# Editing an antibody Fv against the phosphocarrier protein HPr

Target, HPr from Halanaerobium: MRVLEIKLENKSGLHARPASQFVSECQSFEAKIEVEKEGQTVNGKSIMSLMTLGASYGDSIKVKAEGKDEEIAVKKLKNLIKTFK

Starting Fv: VH: DVQLQESGPSLVKPSQTLSLTCSVTGDSVADNDWSWIRKFPGNRLEYMGFVTYRGKAYYNPSLKSRISITRDTSKNQYYLDLNSVTTEDTATYYCANLPFVYWGQGTLVTVSA VL: DIVLTQSPATLSVTPGNSVSLSCRASQSIDNLLHWYQQKSHESPRLLIKYATTRLSGIPSRFSGSGSGTDFTLSINSVETEDFGMYFCQQLYKGTATFGGGTKLEIK

Co-folded model of the target and the binder:
Amino acid sequence: MRVLEIKLENKSGLHARPASQFVSECQSFEAKIEVEKEGQTVNGKSIMSLMTLGASYGDSIKVKAEGKDEEIAVKKLKNLIKTFK
Amino acid sequence: DVQLQESGPSLVKPSQTLSLTCSVTGDSVADNDWSWIRKFPGNRLEYMGFVTYRGKAYYNPSLKSRISITRDTSKNQYYLDLNSVTTEDTATYYCANLPFVYWGQGTLVTVSA
Amino acid sequence: DIVLTQSPATLSVTPGNSVSLSCRASQSIDNLLHWYQQKSHESPRLLIKYATTRLSGIPSRFSGSGSGTDFTLSINSVETEDFGMYFCQQLYKGTATFGGGTKLEIK
């Protein structure tokens, strides 16, 4: 299992288009992807579950990947999150 | 591959609880998120809610006081309970995965005295 | 609440012609909109996710466009198997609201 801890510095956080981009990227990996904020954990491959997290500008999240491609998943998801505007 | 099948009564009396089962094959209820949707006469669709792979449920606010979505991972099933039904709850009920790719065939439930 | 208004309510078309179905949101929902087809006596079928992304196995004559409040599902050269109901759904808020649908029928 690999874990990425990152602060959301984009205005929308994990809402709107950033959320759909994040979910689409997660769905490209075989690894199980979880997103945690303040003790709440949701499925990173589900837009509906991700929206329940309420991850906004300034929030810190943990992205957890477990599977054959877990290292690649964390690396690509970190890069993706850093591109959000 | 993934198949969902609704089961339960086709007729429920007003004020009773509507209880439905979704049986899942080709995937594990313990590993995914699962939803209920209904279609009213006149072709209006309403999303009802979902249960997460961790067993936490989220509901459409319009139904929150009356709805319960639960699961039994040992039977690979999840459930809908809708309390205090009225004739306005007459609909075809569907179970579906998230992200809404696999749907059951639907079951018509009529609420009538 | 987010209201999705689909128009027209009914669209009559001769097979071989092209059509466009409209879905308008009461507020911006960015690209968080899905399109479904539902034929008589069948379950809904997801066609387009996130306004523009066609699911695997969906014919290329289906395409989605739009962002914000105005969304379009286009069907180039309608085939007889395409007749039925079409719904849009917003995923911007947790109510996951559906539009009222457009019935596509033979002219």

Binder residues carry the prefix HC (heavy chain) or LC (light chain) and are numbered sequentially along each chain. Residues without a prefix belong to the target.

The site had a helical face, where the hydrophobic I47, M48 and M51 lay among polar residues, and a strand region bearing K32, E34, T41 and N43. Loops added A16, K45 and S46. Initially, both chains gathered around M48, while the HC also reached the strands and the LC covered A16, R17 and S20.

Each variant was compared with its parent, the best design up to that point. All structures and outcomes here were predicted by computation, and none was checked by experiment.

## HC P99A and LC Y50R

According to the prediction, HC P99A with LC Y50R made the binder far worse at holding the target. In CDR-L2, LC Y50 had rested against S20 and I47; arginine kept S20 but exchanged I47 for S24. The CDR-H3 proline had only grazed Q27, and alanine found no lasting partner. HC F50 also lost its packing against M48 and S49. Less cover for the hydrophobic patch was a plausible cause.

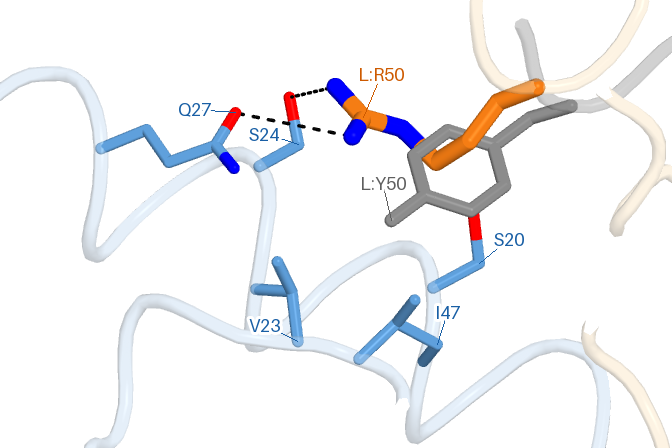
LC Y50R near S20, S24 and I47, with the old side chain gray, the new one orange and target residues blue. Here and below, any dashes link polar atoms that lie close in one sampled model; some don't hold up in repeat predictions, and the text doesn't count them.

## HC Y58K and LC G94A

HC Y58K with LC G94A was likely a major setback. In the parent, HC Y58 of CDR-H2 hydrogen-bonded to Q40 and lay against T52, while LC G94 of CDR-L3 brushed M48. The variant could not be placed reliably on the target, leaving no new contacts to explain the result.

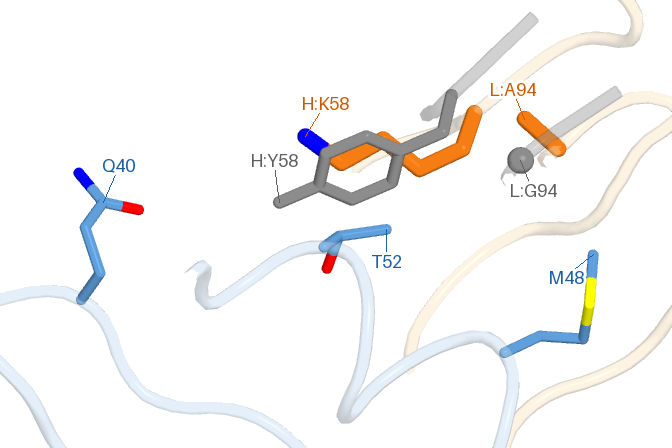
HC Y58K and LC G94A with Q40, M48 and T52.

## HC R54N and LC D30E

HC R54N with LC D30E seemed to diminish predicted affinity sharply. In CDR-H2, asparagine traded the arginine's salt bridge with E34 and packing against T41 for a hydrogen bond to the T41 backbone. In CDR-L1, glutamate kept A16 and the bond to the R17 backbone but, despite its unchanged charge, lost the salt bridge to R17. Giving up these charge pairs probably contributed.

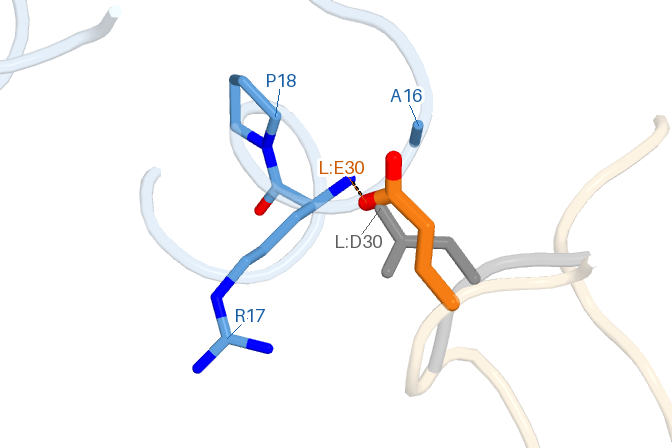
LC D30E beside A16, R17 and P18.

## HC Y53K, HC F100D and LC L91N

In the prediction, HC Y53K, HC F100D and LC L91N left the binder about as good at holding the target. The pose, however, changed. HC Y53 had met E34, V42 and N43, whereas lysine bonded to the T52 backbone. HC F100D gave up M48, and LC L91N replaced packing against I47 and M48 with a backbone hydrogen bond to S46. The new arrangement may have offset the lost packing.

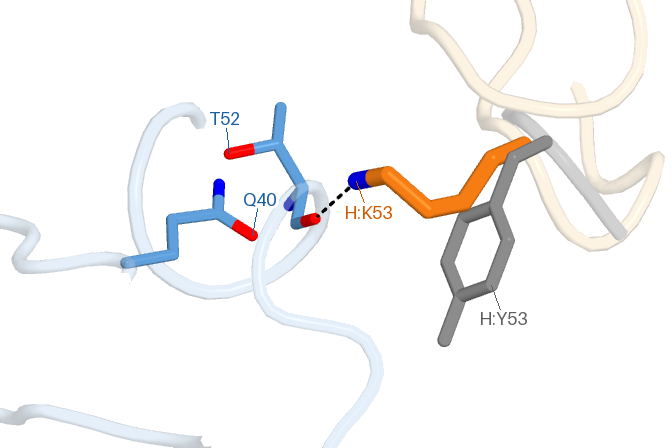
HC Y53K near Q40 and T52, with the old binder laid onto the new pose.

## LC L91I and LC A96S

The CDR-L3 edits LC L91I and LC A96S were likely a wash. Isoleucine, similar to leucine in size and hydrophobicity, still sat against I47 and M48. Serine touched M48 more lightly than alanine had.

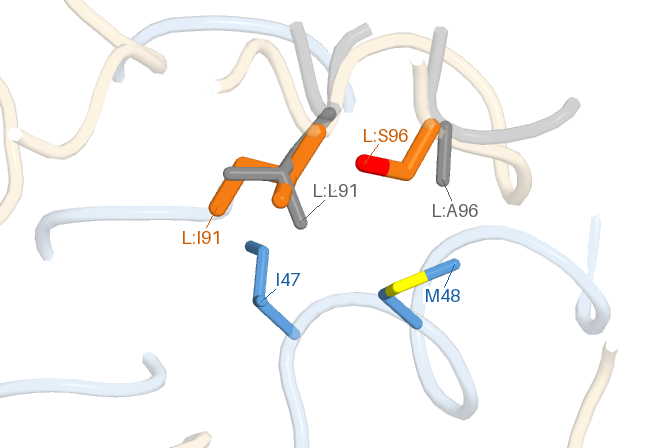
LC L91I and LC A96S with I47 and M48.

## HC Y58I, HC F100L and LC Y50M

HC Y58I, HC F100L and LC Y50M appeared to lower modelled affinity. Each removed an aromatic ring and a contact. HC I58 kept T52 but could not hydrogen-bond to Q40, HC L100 fell away from M48, and LC M50 kept I47 but lost S20. Neighbouring LC contacts with R17 also went, so the cost may have been cumulative.

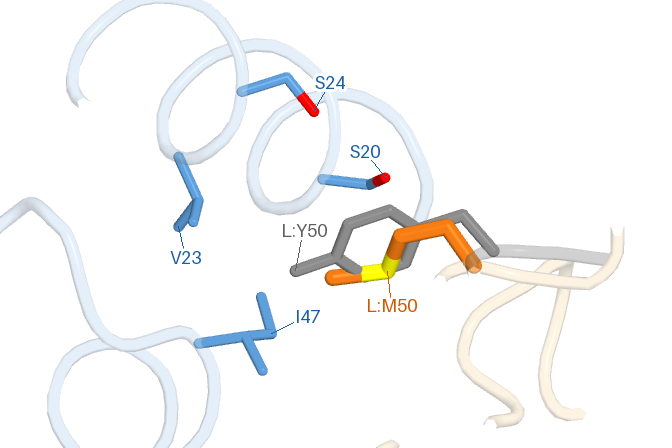
LC Y50M near S20, V23, S24 and I47.

## HC W34F, HC Y53N and LC A96S

According to the prediction, HC W34F, HC Y53N and LC A96S made the binder better at holding the target. HC N53 preserved the tyrosine's hydrogen bond to E34 without its packing. Neither ring at HC position 34 made steady target contact, and LC S96 lay against M48 as alanine had.

HC D33 gained a hydrogen bond to N43 and packing against S46, although LC K49 lost its bond to Q27. Smaller side chains perhaps let CDR-H1 settle closer. All three edits were carried forward.

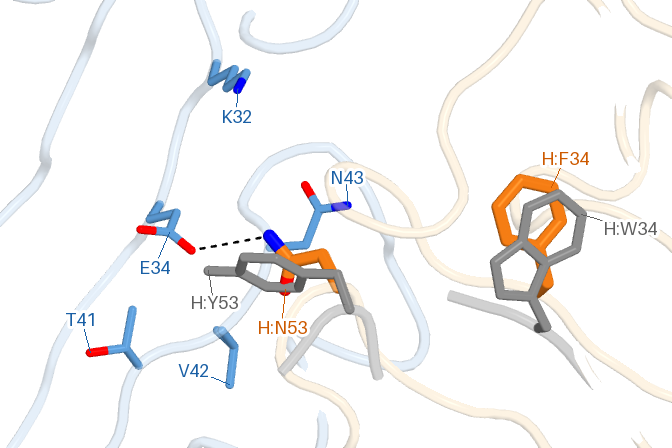
HC Y53N and HC W34F with E34, V42 and N43.

## HC D33Q and HC F50L

HC D33Q with HC F50L was probably a severe setback. The short carboxylate of HC D33 had hydrogen-bonded to N43, S46 and S49, and HC F50 of CDR-H2 had covered M48 and S49. No dependable pose emerged for the variant. A longer, neutral glutamine might have fitted that polar network poorly, but it was not tried alone.

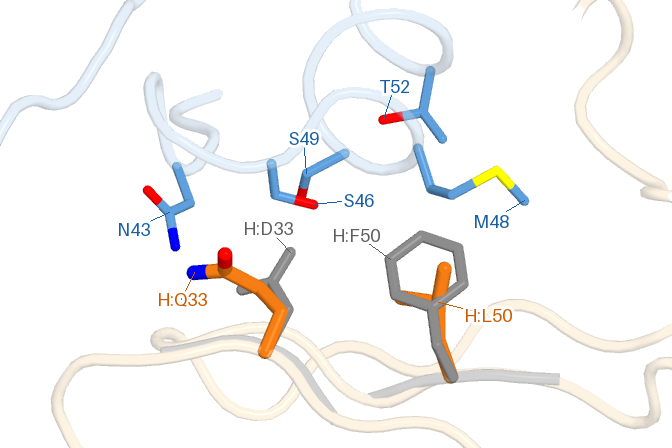
HC D33Q and HC F50L near N43, S46, M48 and S49, with the variant laid onto the parent's pose.

## HC L98N and LC G94A

HC L98N with LC G94A seemed to enhance computed affinity. The CDR-H3 leucine had packed against M48, whereas asparagine only skimmed S46 and M48. LC position 94 remained peripheral, brushing M48 and T52 instead of M48 and M51. The benefit may have been indirect, since packing appeared between HC N53 and N43, LC L32 and M51, and LC Y50 and I47. This variant became the parent.

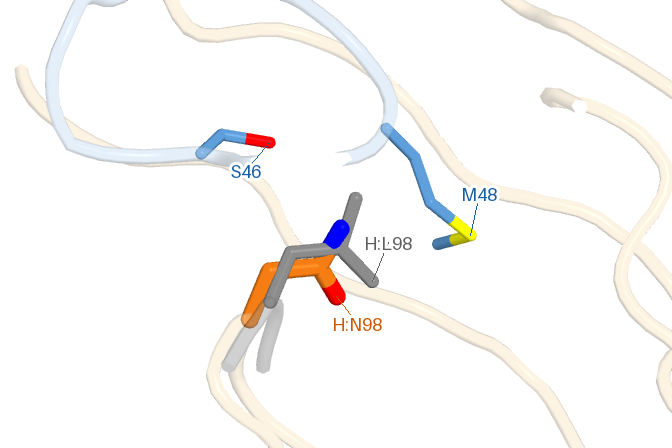
HC L98N beside S46 and M48.

## HC Y58F and LC L32N

HC Y58F with LC L32N was predicted to make the binder much worse at holding the target. Phenylalanine preserved the tyrosine's contact with T52. In CDR-L1, however, LC L32 had nestled against A16, I47 and M51, and asparagine hardly reached S20, I47 or M51. LC Y50 and LC Y92 also lost I47 and M51, respectively. This suggested that a small amide suited the nonpolar patch poorly.

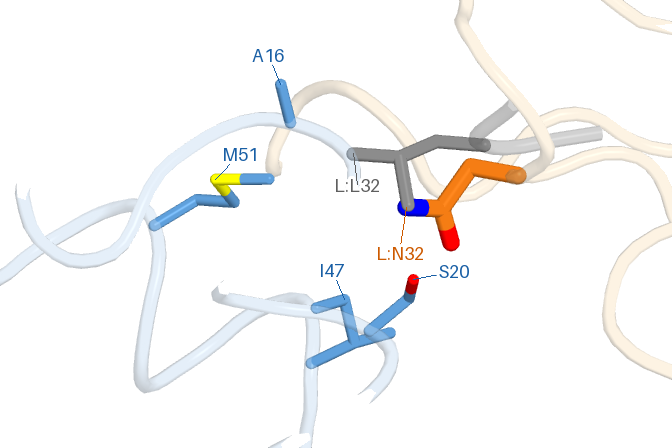
LC L32N with A16, S20, I47 and M51.

## HC R54G and HC N98S

HC R54G with HC N98S was likely a setback. Glycine surrendered the E34 salt bridge and the T41 contact, while serine packed against S46, which asparagine had merely skimmed. Some LC packing against I47 and M51 disappeared too. This second removal of HC R54 again pointed to a useful salt bridge, without isolating it.

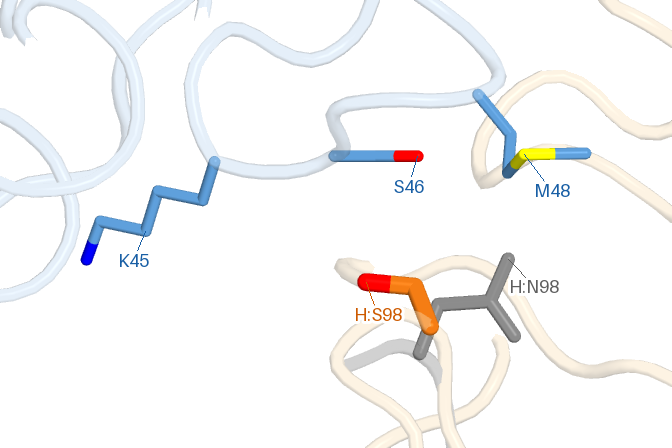
HC N98S near K45, S46 and M48.

## HC S35N and HC P99N

HC S35N with HC P99N appeared to raise predicted affinity. Before and after, HC position 35 in CDR-H1 only grazed M48, and HC position 99 only grazed Q27. Nearby, though, HC N32 gained a hydrogen bond to N43, and HC N98 gained one to the K45 backbone. The edits may have repositioned their loops, and both were kept.

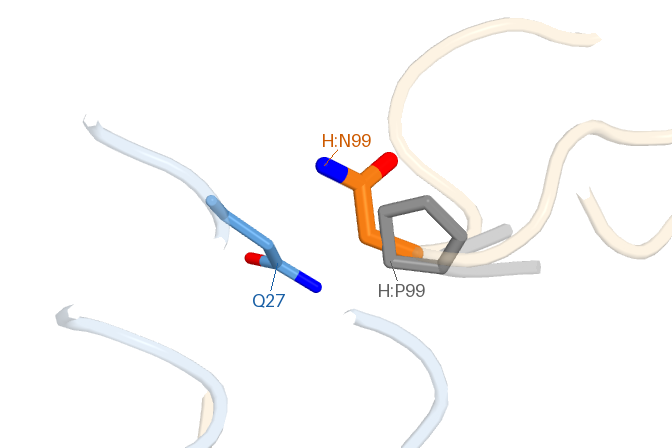
HC P99N beside Q27.

## HC F50L and LC L91W

By the prediction, HC F50L with LC L91W left the binder far less able to hold the target. The edited positions' contacts did not explain this: both still met M48, and LC W91 retained I47. Farther away, HC D31 lost packing against K32, HC D33 its bond to N43, and HC N53 its packing against N43. The bulky tryptophan possibly shifted the HC away from the strands.

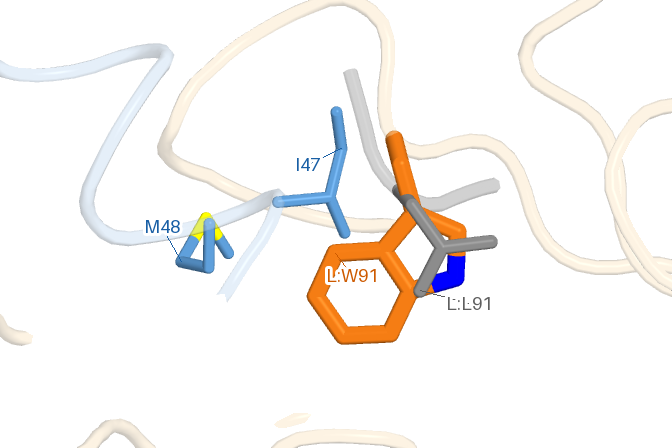
LC L91W with I47 and M48.

## HC F50P, LC L91I and LC A94Q

Together, HC F50P, LC L91I and LC A94Q were probably a wash. Proline lost M48, HC Y47 also left M48, and HC Y58 left T52. Isoleucine again preserved I47 and M48. Meanwhile, the longer LC Q94 lay against M48 and T52, which alanine had only brushed, perhaps making up for the HC losses. The parent was retained.

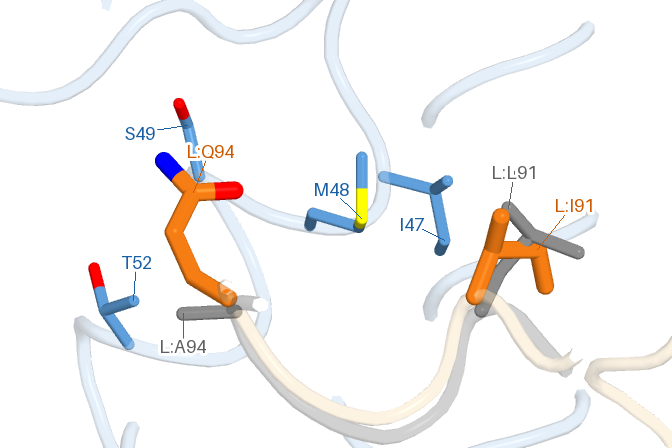
LC L91I and LC A94Q with I47, M48, S49 and T52.

## HC N32Y, LC L32F and LC Y92G

HC N32Y, LC L32F and LC Y92G seemed to diminish modelled affinity greatly. HC Y32 exchanged the hydrogen bond to N43 for packing against K45. LC F32 kept A16 and I47 but met S20 instead of M51, and glycine removed the CDR-L3 tyrosine's contact with M51. Uncovering that methionine and losing the N43 bond could both have mattered.

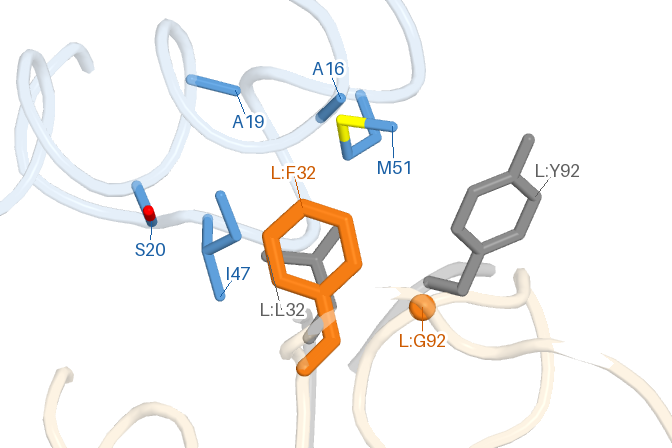
LC L32F and LC Y92G near A16, S20, I47 and M51.

## HC D31N and LC S96G

According to the prediction, HC D31N with LC S96G made the binder scarcely better or worse at holding the target. In CDR-H1, asparagine lost the aspartate's salt bridge to K32 and only brushed K32 and N43. Glycine, like serine, made faint contact with M48. This salt bridge apparently added little.

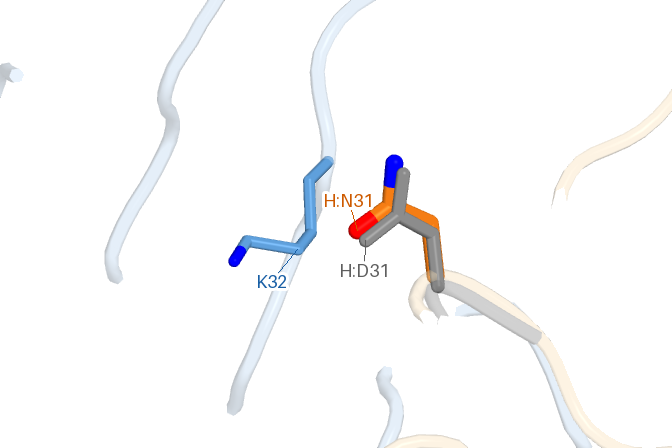
HC D31N beside K32.

## The final design

The best design overall was the variant that introduced HC S35N and HC P99N: VH: DVQLQESGPSLVKPSQTLSLTCSVTGDSVADNDFNWIRKFPGNRLEYMGFVTNRGKAYYNPSLKSRISITRDTSKNQYYLDLNSVTTEDTATYYCANNNFVYWGQGTLVTVSA VL: DIVLTQSPATLSVTPGNSVSLSCRASQSIDNLLHWYQQKSHESPRLLIKYATTRLSGIPSRFSGSGSGTDFTLSINSVETEDFGMYFCQQLYKATSTFGGGTKLEIK

It also carried HC W34F, HC Y53N, HC L98N, LC G94A and LC A96S. It was predicted to be far better than the start, and its interface was modelled with confidence.

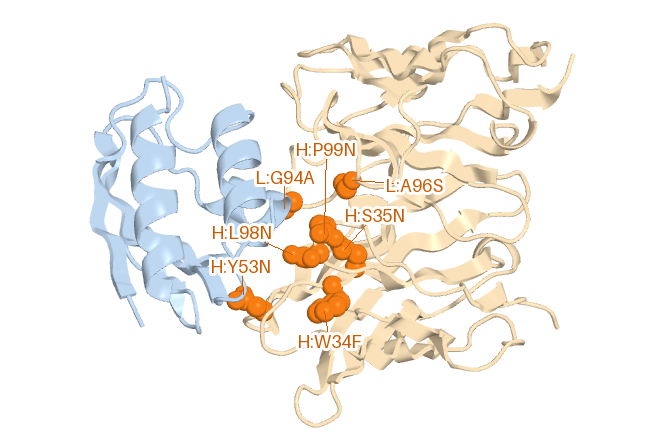
The final complex, with the target pale blue, the binder pale orange and side chains that differ from the start as orange spheres.

## What this target wants from a binder

Because edits always came in groups, preferences at single positions remained inferences. On the helical face, the predictions favored hydrophobic cover: leucine at LC 32, leucine or isoleucine at LC 91, and tyrosines at LC 50 and LC 92, spread over I47, M48 and M51. HC Y47, HC F50 and HC F100 also enclosed M48, although HC F50 was replaceable in one combination, and HC Y58 covered T52.

On the polar side, they favored short hydrogen-bonding groups: HC D33 for N43, S46 and S49, and asparagines at HC 32, HC 53 and HC 98 for N43, E34 and the K45 backbone. They also favored keeping HC R54 opposite E34.

The changes to avoid, by these predictions, were those that uncovered I47 or M51, broke the charge pair with E34, enlarged LC 91 to tryptophan or disturbed the hydrogen bonds to N43.